# Designing an antibody Fv against a DUF5675 domain-containing protein

The binder covers a surface of the DUF5675 domain-containing protein made mostly of loops, together with a short helix and a little strand. The patch mixes small nonpolar side chains with exposed acids and several arginines. The binder is an antibody Fv with a heavy chain (HC) and a light chain (LC). All structures and outcomes described here come from computation, and none has been measured.

Target sequence: MTDKFELIRLESNEAGTFGALCHGGQVFCLTLEPPDRNNAPDISCIPAGRYNCRRVRSPRFGPTFEVTGVPGRTHILFHQGNVAADTNGCVLLGSRYGALGRVRGVLDSGAAFGAFMARCDGLDGFELTISRTQGEG

Starting Fv: VH: QITLKESGPTLVKPTQTLTLTCTFSGFSMSTDYVIISWIRQPPGKALEWLASITLNDIERNNPSLKSRLTVTKDTSKNQVVLTMTNMDPVDTATYYCARLTYDETGSLVMDIWGQGTLVTVSS VL: DIQMTQSPSSLSTSVGDRVTITCRASQDIRSLLAWYQQKPGKAPKLLIYAADDLESGVASRFSGSGSGTDFTFTISSLQPEDVATYFCQQSYSPRYTFGQGTKLEIK

Co-folded model of the target and the binder:
């Protein structure tokens, strides 16, 4: 039995790609990824689709999960950060949206990342489906 | 008044490591979300972006120089430090630090620059 | 990396004349382009961001236009203090790249 997470993207603009992370039918945190730049390495959010994620240890970010099987991409991780500039293509987690000076970002990223890792306790991996709300915003 | 100022050696011998400090005032990385960037300009040539660092310690480096660059910060001192290894005469340039901020569209702009410091690399 | 090519490389004109400088990107960068003024021995100063948005405190004689790959910077009426080198810069990729510059002089 494979655990299944959903990332539902809600809005995408130059400040980033804003979404919600769901597990067991429940939204439990919010997400921020880079703006869509057609899957270009280091600058784009990854394509919508279905991915397998595996538990890894990043030298920079410590224990986390990697989104695997992304065409032309490696080291797509979940990690802490507040604005899109805090990542080179990874998925940032937060508890709420808010302003950080003149830019919209995610807040309480450390707590949200901790809650995500706690929800994944005992998992070696999970399935992630990334989708976007079309026409409904 | 917002200022950035570069400090460090003005003369470096080939193979040595360059360490430059950007000291800024009039803002804080923690109260305004800003990124500190390093840019250089060889005499009479185009500007070249080197590296940047965010409040959350996310470092980006120019890929052509990636193995030679390290950027660190001390937010409590309003300082960002560039370290560049294995200097060569072609690295002779004016080195700037600059503030990179989000505009109202969510794009990043380099709105305030330091005065720059000329670093000469010669034997 | 995204190459930024400016034209012309130098320009000499008279006070009061209209100045036009172009910048071409090697790929579509949408409107994510900035223009800088750099006077001799000084740091660059931001004039225009997002292709056509004037930075606060910058004189209204400066303007920008374009999107995609072709961008234009205009000084509507050249003033003596506008003698400088002008650079474009793309911000589409966080691997920022700059045009080689246009040196503007007065006849």
């Amino acid at each position: 039995m494979t655990d299944k997470f959903e990332l539902i993207r809600l809005e995408s603009n130059e400040a980033g790609t804003f979404g919600a992370l769901c597990h067991g039918g429940q939204v439990f945190c919010l997400t921020l990824e880079p703006p869509d730049r057609n899957n270009a390495p280091d600058i784009s959010c990854i394509p919508a689709g279905r991915y397998n994620c595996r538990r890894v240890r990043s030298p920079r970010f410590g224990p986390t999960f990697e989104v695997t099987g992304v065409p032309g991409r490696t080291h797509i991780l979940f990690h802490q950060g507040n604005v899109a500039a805090d990542t080179n293509g990874c998925v940032l987690l937060g508890s709420r949206y808010g302003a950080l000076g003149r830019v919209r970002g995610v807040l309480d990223s450390g707590a949200a990342f901790g809650a995500f890792m706690a929800r994944c306790d005992g998992l070696d991996g999970f399935e992630l489906t990334i989708s976007r709300t079309q026409g409904e915003g | 008044q917002i200022t950035l100022k570069e400090s460090g050696p003005t003369l470096v011998k080939p193979t040595q490591t360059l360490t430059l400090t950007c000291t800024f005032s009039g803002f804080s990385m923690s109260t305004d979300y800003v990124i500190i960037s390093w840019i250089r300009q060889p005499p009479g040539k185009a500007l070249e972006w080197l590296a940047s660092i965010t409040l959350n310690d996310i470092e980006r480096n120019n890929p052509s120089l990636k193995s030679r660059l390290t950027v660190t910060k001390d937010t409590s001192k309003n300082q960002v430090v560039l370290t560049m290894t294995n200097m060569d005469p072609v690295d002779t340039a004016t080195y700037y630090c600059a503030r990179l901020t989000y505009d109202e569209t969510g794009s990043l702009v380099m709105d305030i620059w330091g005065q720059g410091t000329l670093v000469t690399v010669s034997s | 990396d995204i190459q930024m090519t400016q034209s012309p490389s130098s320009l000499s004109t008279s006070v009061g004349d209209r100045v036009t400088i172009t910048c071409r990107a090697s790929q579509d960068i949408r409107s994510l382009l900035a223009w800088y003024q750099q006077k001799p021995g000084k740091a660059p100063k931001l004039l225009i961001y997002a292709a056509d948005d004037l930075e606060s405190g910058v004189a209204s004689r400066f303007s920008g236009s374009g999107s995609g790959t072709d961008f234009t910077f205009t000084i509507s009426s050249l003033q003596p203090e506008d003698v400088a080198t002008y650079f474009c810069q793309q911000s589409y990729s966080p691997r920022y790249t700059f045009g080689q510059g246009t040196k503007l002089e007065i006849k």

Residues are numbered sequentially along each chain, not by an antibody scheme. At the start, CDR-H1 and CDR-H2 gather around the helix at target A84 to D86, and CDR-H3 lies against target V83 and V103. The LC reaches the loops bearing target E14, R37 and I43. Each variant makes one swap in the baseline, the best design so far, and is ranked against it.

## 1. HC D103→T

Swapping HC D103 in CDR-H3 for threonine ranks higher and sets a new baseline. The aspartate only grazes target R102, and the threonine grazes target R102 and V103. Elsewhere, LC E55 gains a salt bridge to target R102, while the backbone of HC Y102 loses its hydrogen bond to that arginine. The benefit may come from this change of partners more than from the threonine's own contacts.

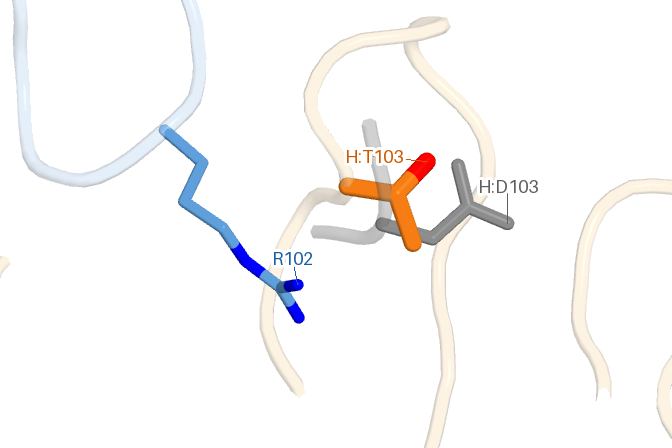
HC D103→T beside target R102, with the old side chain in gray, the new one in orange and the target in blue. These views use one predicted model apiece and draw its polar contacts as dashes; the text follows the consensus of the predictions, so the two can differ.

## 2. LC Y92→N

With asparagine replacing LC Y92 in CDR-L3, the variant ranks far lower, so the tyrosine stays. Its ring rests against target R37, and a broad aromatic face generally suits arginine's flat charged group. The variant cannot be placed reliably on the target, which leaves the asparagine's contacts unknown.

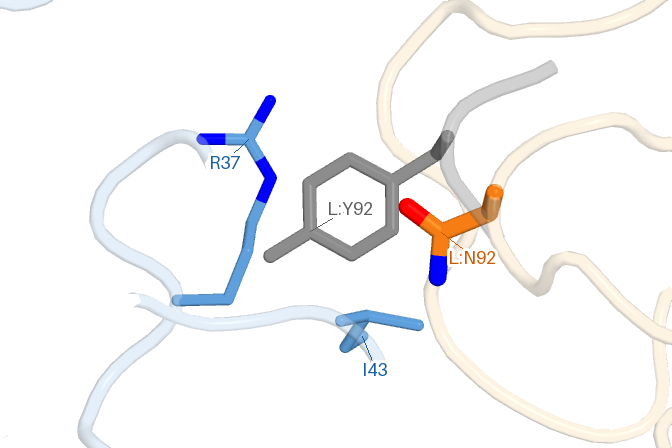
LC Y92→N with target R37 and I43.

## 3. HC Y102→P

Proline in place of HC Y102 in CDR-H3 ranks far lower and is dropped. The tyrosine lies against target V83, A85 and V103 and hydrogen-bonds to the backbone of target A85. Proline touches target R102 and V103 instead, and the salt bridge from LC E55 to target R102 disappears. Its small ring probably cannot span the gap from strand to helix.

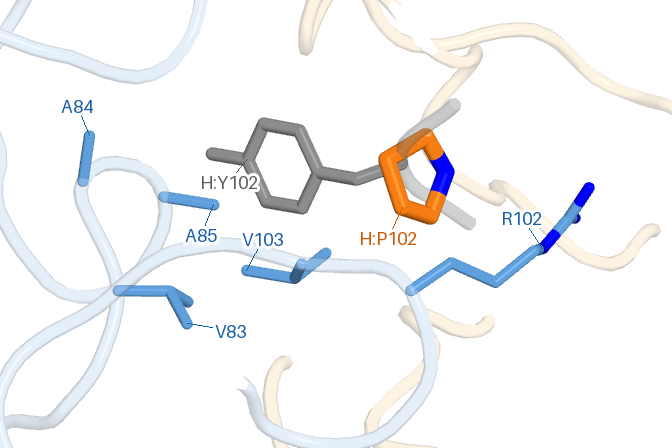
HC Y102→P with target V83, A84, A85, R102 and V103.

## 4. HC T101→I

The CDR-H3 swap HC T101→I ranks higher and joins the baseline. Threonine has no lasting contact with the target, and isoleucine only brushes target R102. So faint a contact does not explain the gain, though the larger nonpolar side chain might help support the loop.

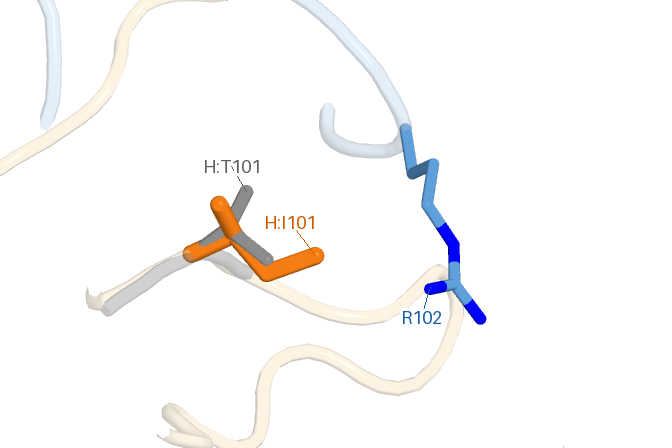
HC T101→I near target R102.

## 5. HC Y102→R

When HC Y102 becomes arginine, the design ranks far lower and the baseline stands. No dependable model of this complex emerges to compare with the tyrosine's fit against target V83, A85 and V103. Taken with the proline result, this suggests that the nonpolar patch prefers a large, uncharged ring that can also hydrogen-bond.

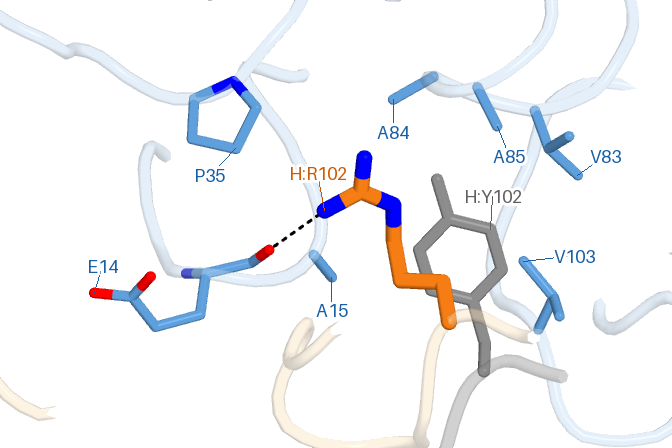
HC Y102→R among target residues including E14, V83, A85 and V103.

## 6. HC I58→Y

Tyrosine at HC I58 in CDR-H2 ranks about the same, and isoleucine is kept. Both side chains sit against target F61 and D86. Tyrosine also reaches target T87 and N88, hydrogen-bonding to the latter's backbone and side chain. The extra contacts bring no clear benefit, perhaps because the new bonds merely replace bonds to water.

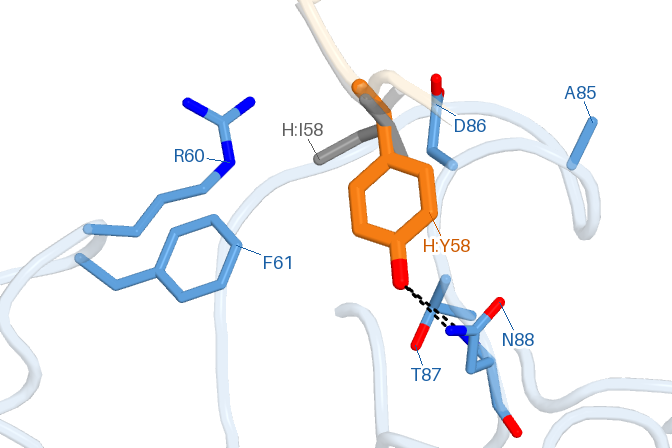
HC I58→Y with target F61, D86, T87 and N88 among its neighbours.

## 7. HC I35→V

Shortening HC I35 in CDR-H1 to valine ranks lower and is not carried forward. Either residue makes only glancing contact with target A85. However, the variant loses the hydrogen bond from HC Y33 to target D86 and the salt bridge from LC E55 to target R102. Isoleucine's extra bulk may help hold other interface residues in position.

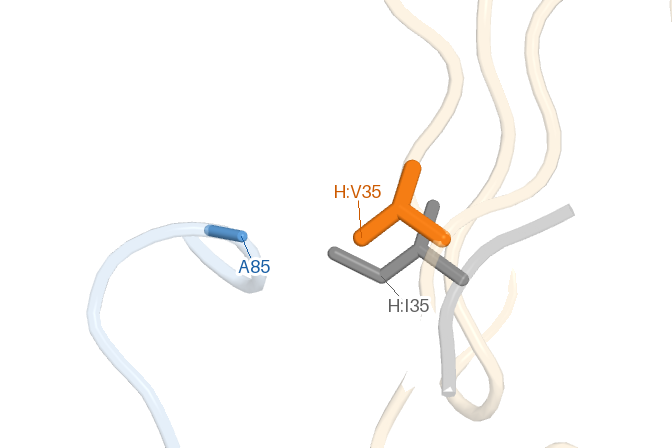
HC I35→V next to target A85.

## 8. HC T105→K

Lysine in place of HC T105 in CDR-H3 ranks higher, and this variant becomes the baseline. Both residues just skim target E14, so direct contacts do not account for the result. A longer-range attraction between the lysine and that glutamate is plausible, but no salt bridge appears.

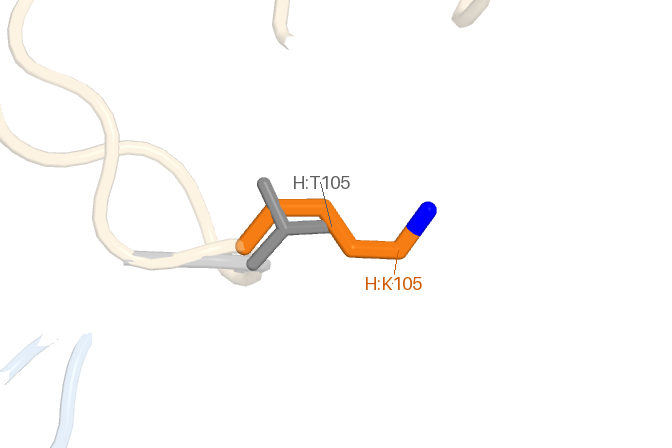
HC T105→K, with no target residue near enough to be drawn.

## 9. LC Y92→V

The variant carrying LC Y92→V ranks far lower and is set aside. Where tyrosine leans on target R37, valine finds no steady partner. Target R102 also loses its packing with HC T103 and its hydrogen bond with LC Y49. Since a polar and a nonpolar replacement both fare badly, the ring's size and reach seem to matter.

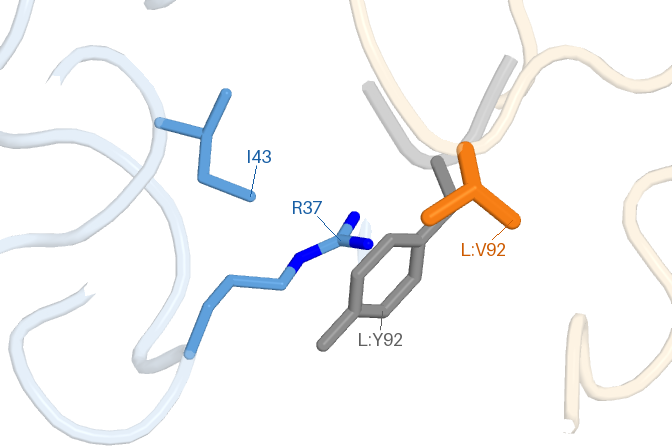
LC Y92→V with target R37 and I43.

## 10. HC I35→E

Putting glutamate at HC I35 ranks far lower, leaving the baseline unchanged. Isoleucine lightly touches target A85, while the variant's placement is too uncertain to assign contacts. A charge is probably costly in a spot that, judging also by valine, favors ample nonpolar bulk.

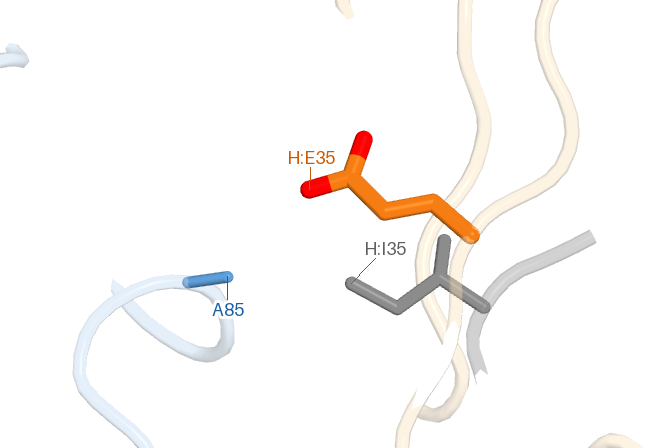
HC I35→E next to target A85.

## 11. HC G106→F

With phenylalanine at HC G106 in CDR-H3, the design ranks far lower, so glycine remains. Glycine scarcely meets target E14 and A15, whereas the ring presses against both and against target V103. LC R95 also gains a salt bridge to target D42. In exchange, packing is lost between HC Y33 and target N82, HC T103 and target R102, and LC L32 and target E14. The ring appears to make room for itself by shifting the wider interface.

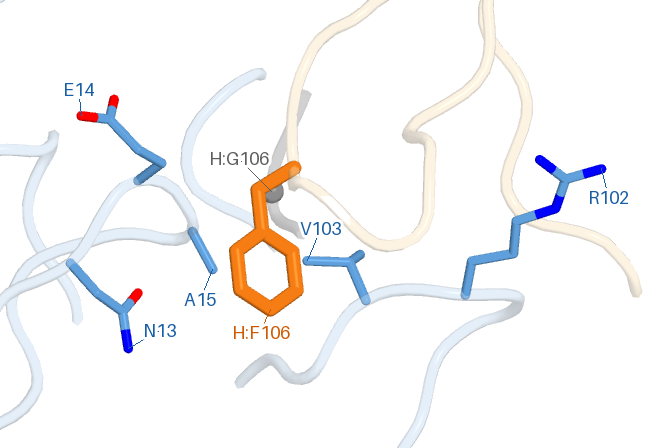
HC G106→F with target N13, E14, A15, R102 and V103.

## 12. LC S93→D

Changing LC S93 in CDR-L3 to aspartate leaves the ranking about level, and the baseline keeps serine. Serine makes no consistent target contact, and aspartate only just reaches target I43. The position seems peripheral, with no evident partner for the added charge.

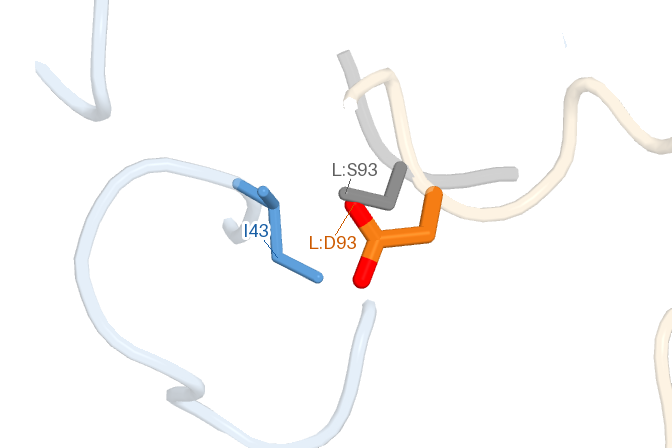
LC S93→D near target I43.

## 13. HC T103→L

Leucine at HC T103 ranks lower, so the threonine is retained. In the current baseline, threonine packs against target R102. Leucine does too, but LC Y49 loses its hydrogen bond to that arginine, and LC L32 no longer rests on target E14. Since threonine also outranks aspartate, a compact, neutral side chain may best leave the arginine free to meet the LC.

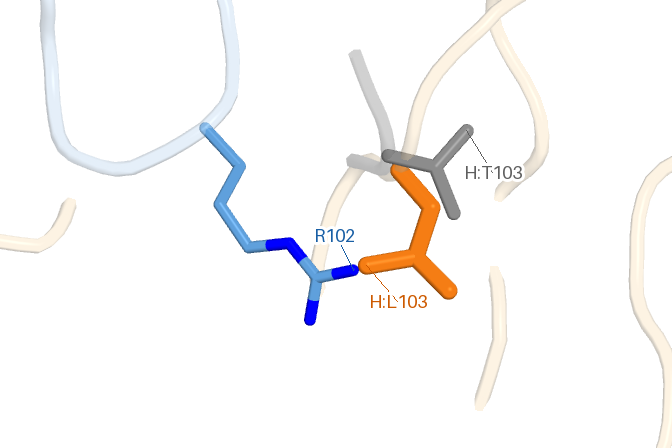
HC T103→L beside target R102.

## 14. HC R60→E

The charge reversal HC R60→E in CDR-H2 ranks far lower and is discarded. The arginine hydrogen-bonds to the backbone of target A85 and T87 and to the side chain of target N88. The variant yields no trustworthy bound structure, but glutamate is shorter and lacks arginine's hydrogen-bond donors, so it is unlikely to keep this network.

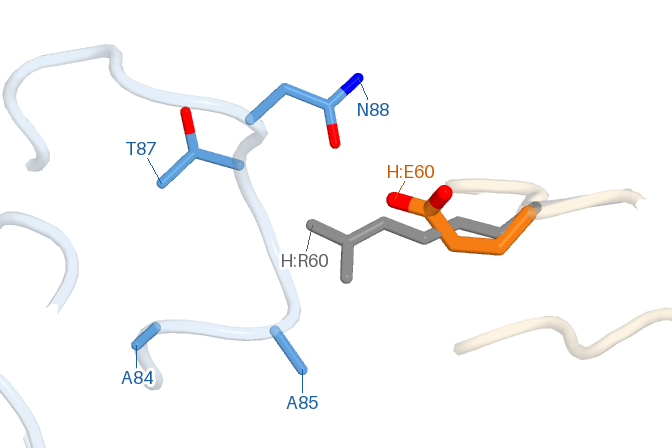
HC R60→E, laid onto the earlier design's pose, with target A84, A85, T87 and N88.

## 15. HC E104→S

When serine replaces HC E104 in CDR-H3, the variant ranks lower and is not adopted. The glutamate's salt bridge to target R102 gives way to a faint touch, and that arginine also loses its packing with HC T103 and its hydrogen bond with LC Y49. A salt bridge gained between LC R95 and target D42 does not compensate. The glutamate likely helps position target R102 for its other partners.

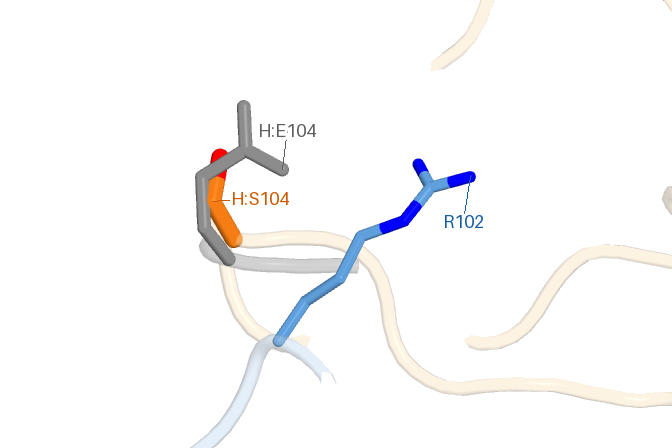
HC E104→S beside target R102.

## 16. HC T54→Y

Exchanging HC T54 in CDR-H2 for tyrosine ranks far lower, and the baseline holds. Threonine hydrogen-bonds to target D86, as do HC Y33 and HC N56. The variant has no reliably predicted position on the target. One possible reason is that the ring is too large for this close polar cluster.

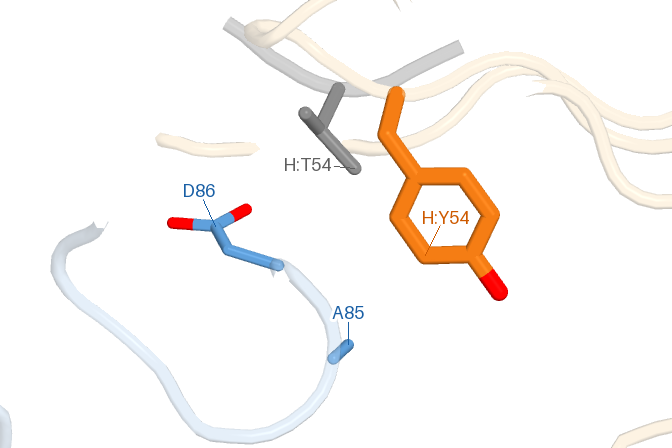
HC T54→Y with target A85 and D86.

## The resulting design

The best design is variant 8, which combines HC T101→I, HC D103→T and HC T105→K, all in CDR-H3. It ranks far higher than the starting Fv, and its interface is predicted with confidence.

Final Fv: VH: QITLKESGPTLVKPTQTLTLTCTFSGFSMSTDYVIISWIRQPPGKALEWLASITLNDIERNNPSLKSRLTVTKDTSKNQVVLTMTNMDPVDTATYYCARLIYTEKGSLVMDIWGQGTLVTVSS VL: DIQMTQSPSSLSTSVGDRVTITCRASQDIRSLLAWYQQKPGKAPKLLIYAADDLESGVASRFSGSGSGTDFTFTISSLQPEDVATYFCQQSYSPRYTFGQGTKLEIK

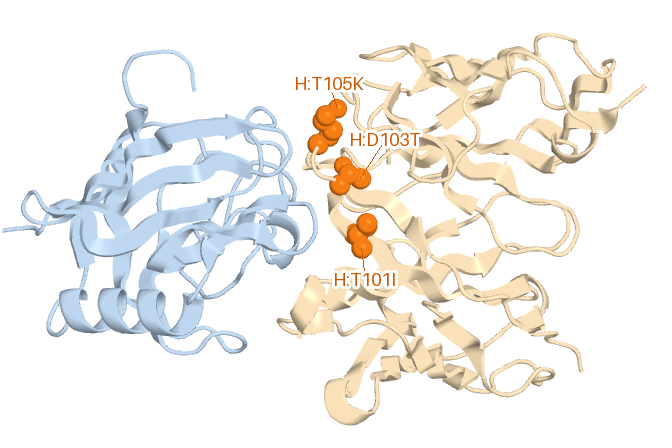
The whole final complex, with the target in pale blue, the binder in pale orange and the side chains that differ from the start as orange spheres.

## What this target wants from a binder

Around the target's short helix, the predictions favor well-placed hydrogen-bond donors: a small hydroxyl residue at HC 54 for target D86, and arginine at HC 60 for target A85, T87 and N88. HC Y33 and HC N56 share in this network, though neither is swapped. Tyrosine is favored at HC 102, over target V83, A85 and V103, and at LC 92, against target R37.

In the final model, target R102 is surrounded by the acids HC E104 and LC E55, the framework residue LC Y49, and HC T103. The rankings support the acid at HC 104 and a compact, neutral residue at HC 103. They also favor isoleucine at HC 35 and HC 101 and lysine at HC 105, although these hardly touch the target.

The predictions argue against bulky rings at HC 54 and HC 106, negative charge at HC 35 and HC 60, and giving up HC Y102 or LC Y92. They do not reward extra contacts in themselves, and on the whole they favor modest CDR-H3 swaps that leave the main anchors in place.